# Nanobody variants against a Vibrionaceae imine deaminase

The target was a reactive intermediate/imine deaminase from Vibrionaceae, possibly a single domain of the protein. The site was a mostly helical surface, with a hydrophobic patch bordered by charged and polar side chains.

Target sequence: MKVDVVFADSAPKAVGCYCHMAVIGNTGYISGQLPLDPISMKIEGETAKEQAIQSLNNLQAILNENGLSKESVAKTVIYLKYISDFSEVNEIYSSFFGSHTPARSCFSVQALPMNALVEIEAIVAI

Starting nanobody (VHH): QWQLVESGGGLVQAGGSLRLSCTASGFTVSKYVMGWYRQTAGNEREWVAFIFNSGSTNYADSVKGRFTISRDNAKNTVYLQMNSLKPEDTAVYYCAALDFDSPDLWHWGQGTPVTVSS

Structure prediction before any mutation:
């Protein structure tokens, strides 16, 4: 079974050795979404909640360009610079998914690329 | 279509208070993250406060303890009570609604100017 790679035009450009989504069978693995504005390629927002809005908007762009919806998301992982930001990030996350409840991991890390406060990755059903 | 109409801005002396209102149409405010941003000339819009779907609130450090965001679901209206105003609070205040299904992401009101004189 071969792995197909997918790029999304309206998400921040993949400027390294990665794609926006890798697909094998009926499963898509969406790269962690940094809170980059897709035009400026800079971190959008000063707070974790503002950055979460941008990361989820970038995830939404990848979903839309592939004919998927937030209901296609089976699993998420939320990476936080500071665990104390969980509560406010969770409010944004809940607004994004509404009644849909993917499996979820959330934890803090030593550092994220570009000094981001949040990064969000997803696994989706195709 | 989604619309947000702000009111309540004006001129106030330092130490004074104002209450801003934002009446929404086309959607139910309690189903979305609602917020206030402000903008001074030549600068990007700055986040001030959010009220989340849950009713929980969050504030920028520069306004904590002085500003209170609230909503009245029966009137489909969001408020920003601004107390102990400082000249640094002078800005155009915008009501905002977060809509991940919108290509623009945010719906904005027209803005209501607030001037705090020293």
């Amino acid at each position: 079974m071969k792995v197909d790679v997918v790029f999304a035009d309206s998400a921040p450009k993949a400027v390294g050795c990665y794609c926006h989504m890798a697909v094998i069978g009926n499963t898509g693995y969406i790269s962690g979404q940094l809170p980059l504005d897709p035009i400026s390629m800079k971190i959008e927002g000063e707070t974790a909640k503002e950055q979460a809005i941008q990361s989820l908007n970038n995830l939404q762009a990848i979903l839309n360009e592939n004919g998927l919806s937030k209901e296609s998301v089976a699993k998420t992982v939320i990476y936080l610079k500071y665990i104390s930001d969980f509560s406010e990030v969770n409010e944004i996350y809940s607004s994004f998914f509404g009644s849909h409840t993917p499996a979820r991991s959330c934890f803090s890390v030593q550092a994220l690329p570009m000094n981001a406060l949040v990064e969000i990755e997803a696994i989706v059903a195709i | 279509q989604w619309q947000l109409v702000e009111s309540g801005g004006g001129l106030v002396q330092a130490g004074g208070s104002l209450r801003l209102s934002c009446t929404a149409s086309g959607f139910t405010v309690s189903k979305y993250v609602m917020g206030w941003y402000r903008q001074t000339a030549g600068n990007e819009r700055e986040w001030v406060a959010f009220i989340f779907n849950s009713g929980s609130t969050n504030y920028a450090d520069s306004v904590k303890g002085r500003f209170t965001i609230s909503r009245d679901n029966a009137k489909n209206t969001v408020y920003l009570q601004m107390n102990s105003l400082k000249p640094e609070d002078t800005a155009v205040y915008y009501c905002a609604a977060l809509d991940f299904d919108s290509p623009d992401l945010w719906h904005w009101g027209q803005g209501t100017p607030v001037t705090v004189s020293s």

All structures and binding effects described here were computed, not measured. Residues are numbered sequentially along each chain, not by an antibody scheme.

In the starting model, the nanobody's CDR3 covered target I53, L56, N57 and F96 and reached K70, while CDR2 lay against target K49, I53, E91 and I92. Each variant was built on, and compared with, the best design so far, called the working design.

## 1. N53T

N53, a CDR2 residue that only grazed target S95, became threonine. Computed binding stayed about level, and the mutation was not kept. T53 had no lasting target contact, suggesting that neither side chain contributed much.

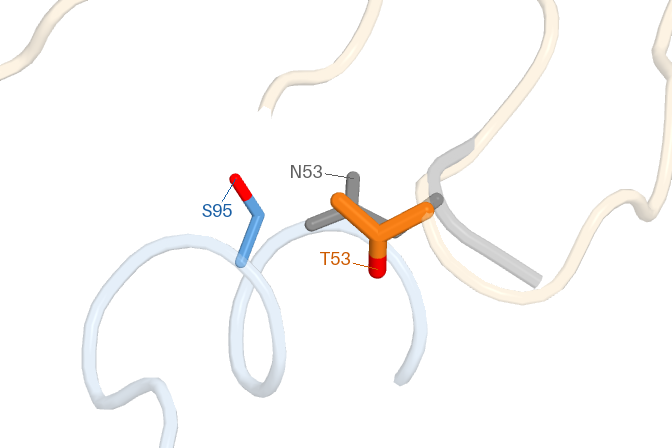
N53T beside target S95, with the old side chain in gray, the new one in orange and target residues in blue. These views use one predicted model apiece and draw its polar contacts as dashes; a bond that most other predictions lack is treated as absent in the text.

## 2. S54H

Histidine replaced S54 in CDR2, a hydrogen-bond partner of target E91. The variant came out far behind in the prediction and was dropped. It could not be placed reliably on the target. An imidazole ring may have been too bulky for a spot where a small hydroxyl met the carboxylate.

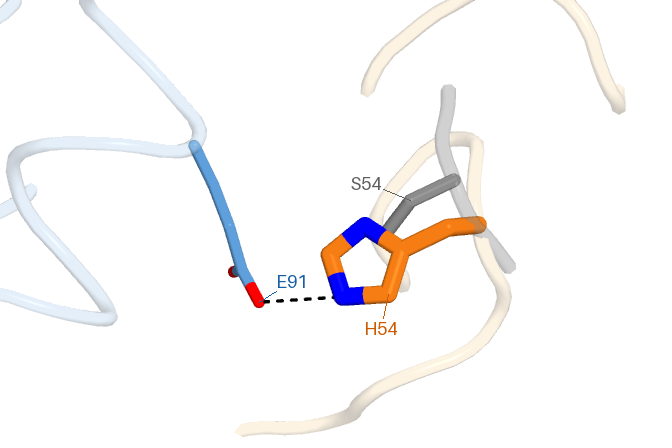
S54H with target E91.

## 3. N53Y and F100V

N53, at the fringe of target S95, became tyrosine, while CDR3's F100, which rested on target I53, L56, N57 and F96, became valine. Computed binding fell steeply, and neither mutation was retained. No dependable bound structure emerged. Valine plausibly left the hydrophobic patch underfilled, although the tyrosine could also have been responsible.

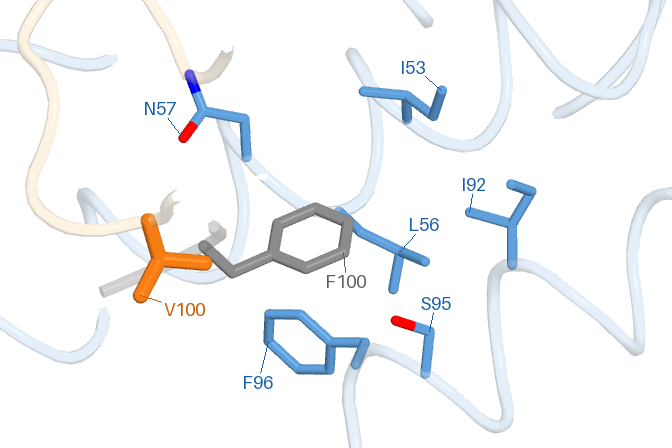
F100V overlaid on the earlier design's pose, among target I53, L56, N57, I92, S95 and F96.

## 4. F52L

The ring of F52 in CDR2 lay against target E91 and I92 and was exchanged for leucine. This was predicted to impair binding severely, so F52 stayed. The variant's position on the target was uncertain. Leucine is hydrophobic too, but its branched shape may substitute poorly for a broad, flat ring.

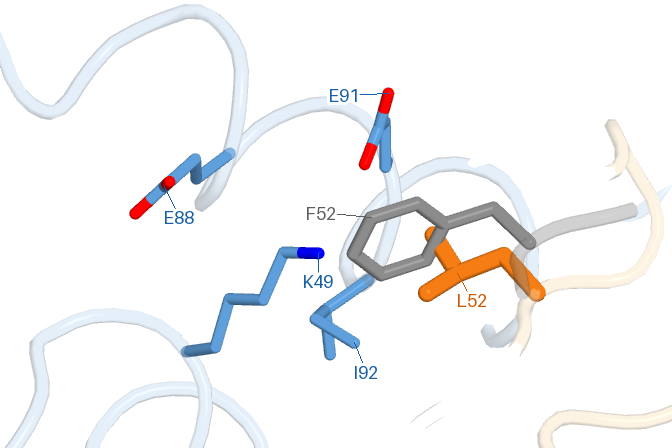
F52L with target K49, E88, E91 and I92.

## 5. F100N

Asparagine took the place of F100, the CDR3 ring covering target I53, L56, N57 and F96. The variant underperformed badly in silico and was set aside. It gave no trustworthy complex, probably because a short polar amide cannot cover these largely nonpolar side chains as a ring does.

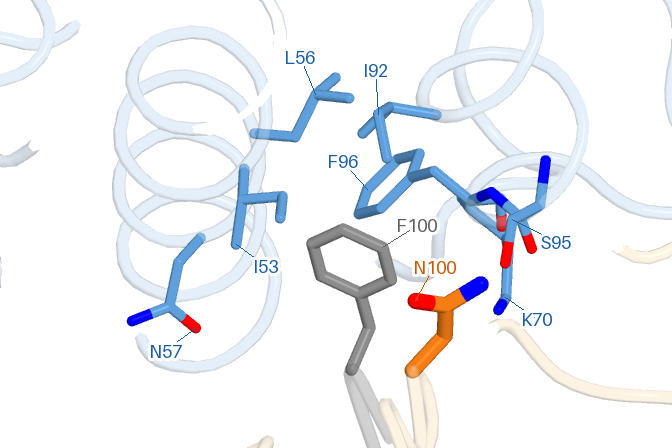
F100N overlaid on the earlier design's pose, near target I53, L56, N57 and F96.

## 6. D101Y

CDR3's D101, which formed a salt bridge with target K70, was mutated to tyrosine. Computed binding dropped sharply, leaving the working design unchanged. Without a reliable bound model, the cause remained open: the lost charge, the added bulk or an altered loop shape could each have mattered.

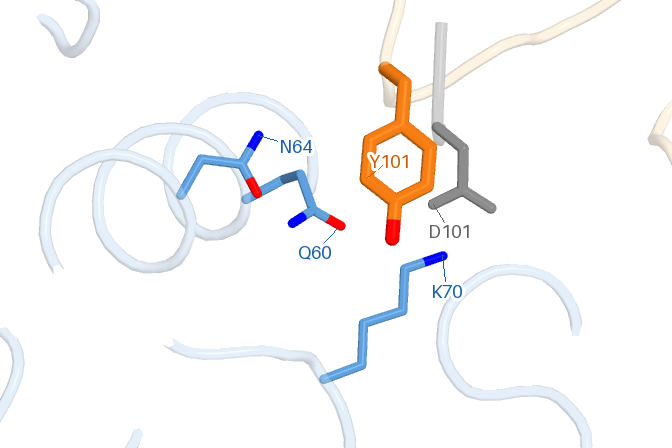
D101Y with target Q60, N64 and K70.

## 7. L98R

L98 in CDR3 leaned on target I53 and was changed to arginine. The prediction put this variant far behind, and it was discarded. Its binding mode was unresolved, but burying a long, charged side chain against isoleucine would likely be costly.

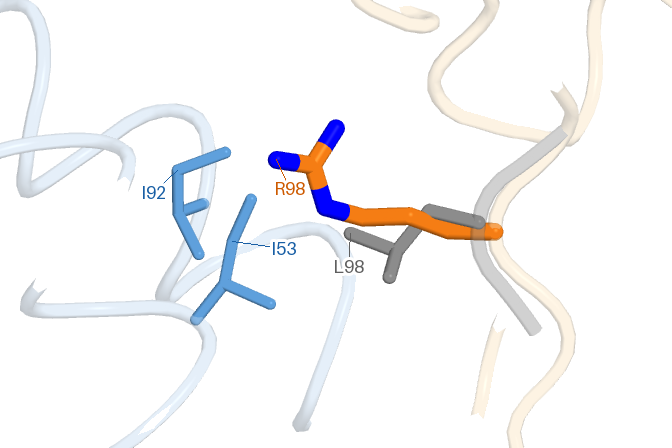
L98R overlaid on the earlier design's pose, with target I53 and I92.

## 8. F52M

Methionine was substituted for F52, the CDR2 residue contacting target E91 and I92. It underperformed by a wide margin in silico and was not adopted. No convincing placement was found. Together with the leucine result, this suggested that the position needed aromatic shape as well as hydrophobicity.

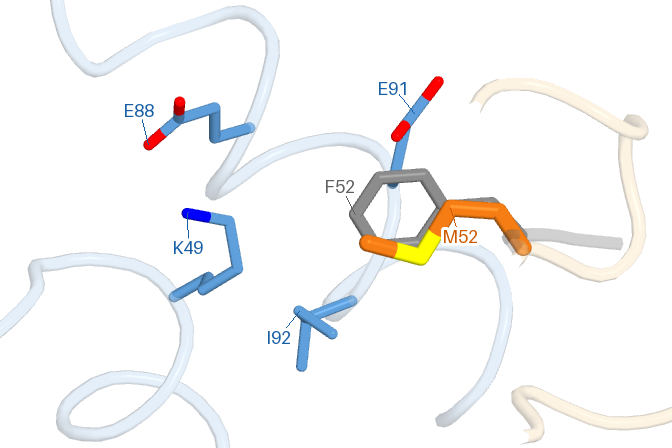
F52M with target K49, E88, E91 and I92.

## 9. F100W

F100, seated on target I53, L56, N57 and F96, became tryptophan. The mutation was predicted to improve binding and entered the working design.

W100 kept those contacts, extended to target I92 and S95, and hydrogen-bonded to S95, while its backbone bonded to target Q60. The larger indole probably filled the patch more completely, and it offers an NH donor that phenylalanine lacks. Meanwhile, binder F50 and L105 lost contact with target I53, and the salt bridge from D101 to target K70 disappeared, so that bridge was apparently dispensable here.

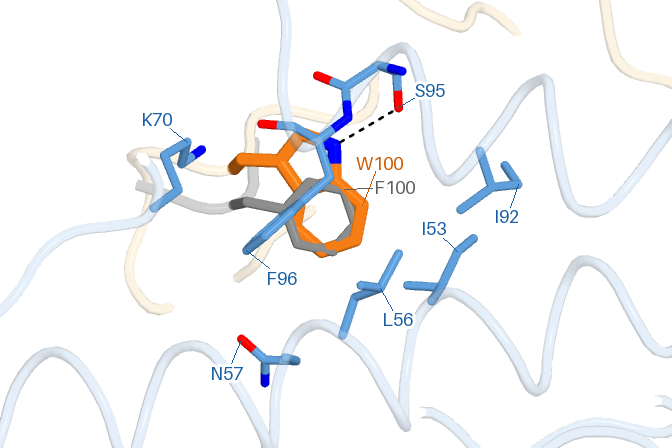
F100W among target I53, L56, N57, K70, I92, S95 and F96.

## 10. V33I

V33 in CDR1, which just brushed target S95, was lengthened to isoleucine. Predicted binding was essentially unchanged, and valine stayed. I33 settled against target I92 and S95, but the added contact brought no evident benefit.

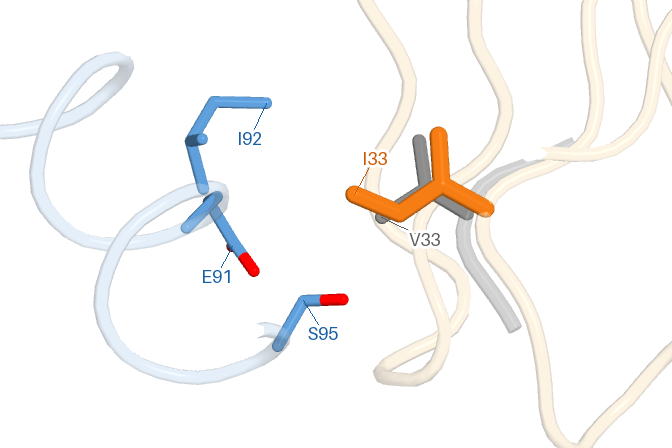
V33I with target E91, I92 and S95.

## 11. S56P

Proline replaced S56, a CDR2 residue hydrogen-bonded to target E91. The variant roughly tied with the working design in silico and was not carried forward. P56 rested against E91 without the hydrogen bond. Either that bond was worth little or the new packing made up for it.

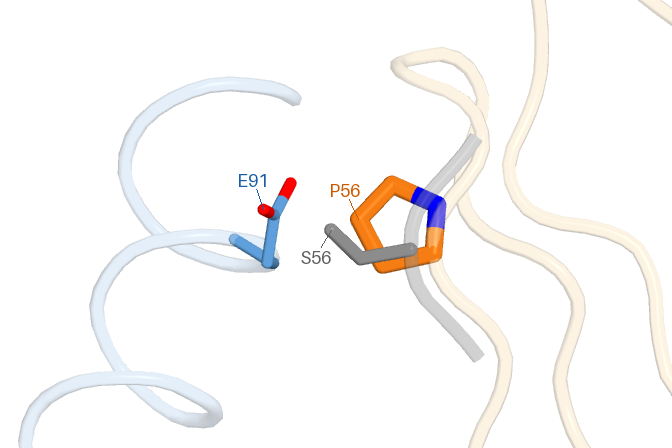
S56P with target E91.

## 12. S56N and D104N

Asparagine was placed at both S56, which bonded to target E91, and CDR3's D104, which had no persistent target contact. Computed binding went up, and both mutations joined the working design.

N56 still hydrogen-bonded to E91, and N104 still lacked a steady partner, so the contacts did not explain the gain. The amide might have met E91 at a better angle, or removing a negative charge might have helped near a site with several glutamates. Neither mutation was tested alone.

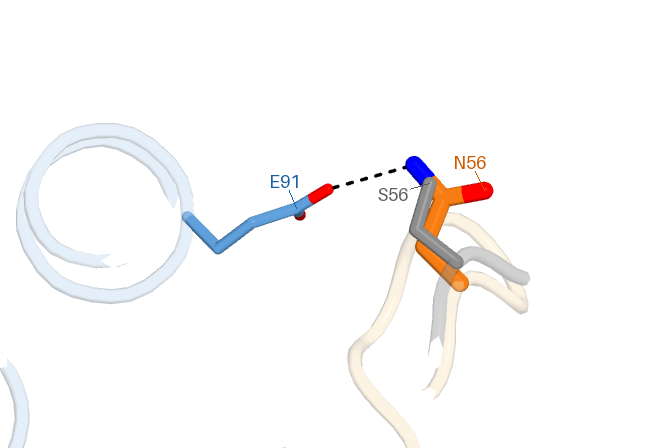
S56N with target E91.

## 13. F50I and F52M

In CDR2, F50, then touching target K49, became isoleucine, and F52, on target E91 and I92, became methionine. The pair was predicted to impair binding greatly and was rejected. No credible complex was obtained. F52M had already been damaging alone in the prediction, so the effect of F50I could not be judged.

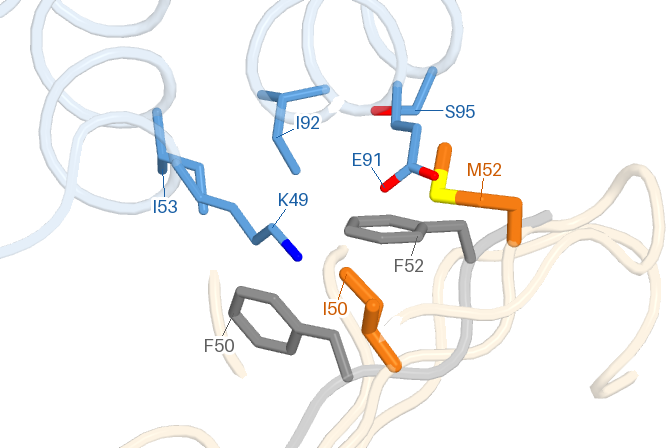
F50I and F52M with target K49, I53, E91, I92 and S95.

## 14. V33Y and W100Y

Tyrosine replaced both V33, in marginal contact with target S95, and W100, which spanned the hydrophobic patch and hydrogen-bonded to target Q60 and S95. This variant finished far behind in the prediction and went no further. Its bound arrangement was unclear. Y100 may have fitted the patch less well than the indole, or Y33 may have crowded the interface.

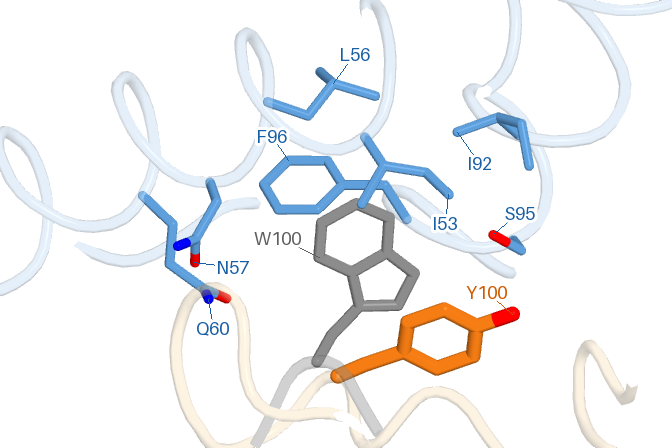
W100Y overlaid on the earlier design's pose, among target I53, L56, Q60, I92, S95 and F96.

## 15. N58S

CDR2's N58, which hydrogen-bonded to target K49 and lay against both K49 and E88, was shortened to serine. The variant outperformed the working design in silico and replaced it. S58 preserved the bond and packing with K49 and added a hydrogen bond to E88. A compact hydroxyl, able to both accept and donate, likely suited this lysine and glutamate pair.

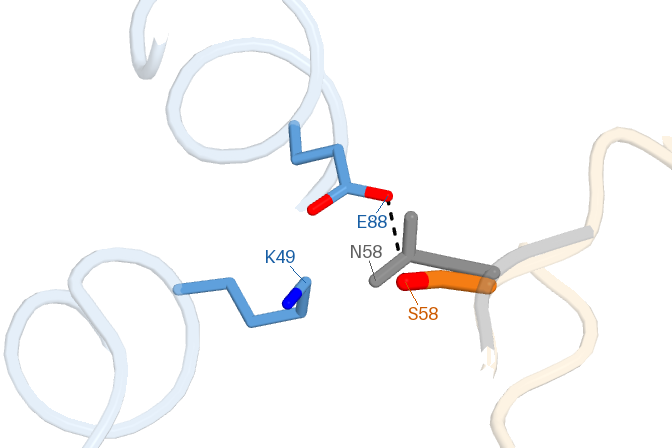
N58S with target K49 and E88.

## 16. V33I and L105G

V33, now lightly touching target I92 and S95, became isoleucine, and CDR3's L105, lying on target I53 and N57, became glycine. Computed binding went down, and the working design was retained.

I33 pressed against I92 and S95, whereas G105 only skimmed N57. Binder F52 lost contact with target I92, W100 lost a hydrogen bond to the backbone of target S95, and binder E44 came near the target's own, like-charged E44. Because V33I alone had been neutral in an earlier background, L105G was the likelier cause, perhaps through lost packing and a looser loop.

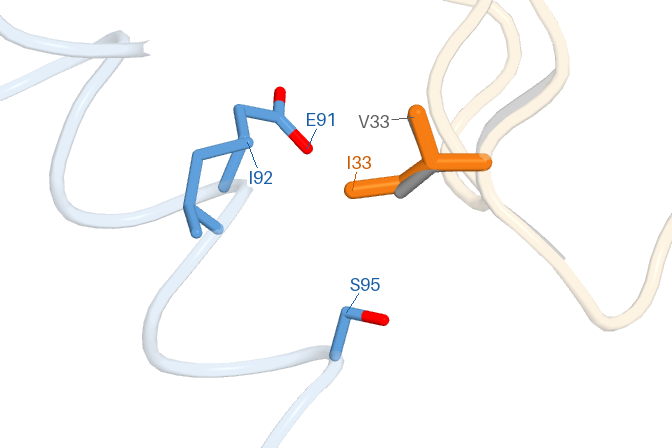
V33I with target E91, I92 and S95.

## Final design and what the predictions favored

The best design overall was variant 15, carrying S56N, N58S, F100W and D104N. It came out far ahead of the start in the prediction, with a confidently modelled interface.

Final sequence: QWQLVESGGGLVQAGGSLRLSCTASGFTVSKYVMGWYRQTAGNEREWVAFIFNSGNTSYADSVKGRFTISRDNAKNTVYLQMNSLKPEDTAVYYCAALDWDSPNLWHWGQGTPVTVSS

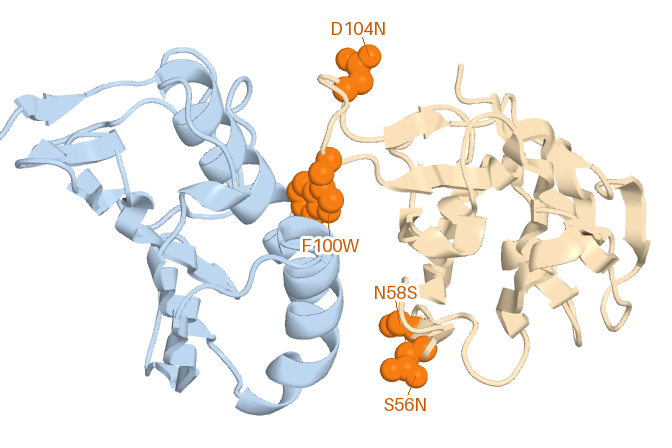
The final complex, with the target in pale blue, the binder in pale orange and side chains that differ from the start as orange spheres.

The predictions favored a large aromatic at binder position 100, with tryptophan the best tried, covering target I53, L56, I92 and F96 and hydrogen-bonding to S95. Binder F50, L98, L105 and W106 completed the hydrophobic cover over target I53. F52 supplied a ring against target E91 and I92, and framework W47 lay on target T47, K49 and E50.

At the charged rim, the models favored small polar side chains: binder S54 and N56 facing target E91, and S58 linking target K49 and E88. Binder positions 33, 53 and 56 tolerated some change, while N104 was favored only as part of a pair with N56.

The predictions argued against aliphatic replacements for binder F52, a small polar residue at 100, arginine at 98, and bulky rings at 54 or 101. Less certainly, they also disfavored removing the side chain of L105.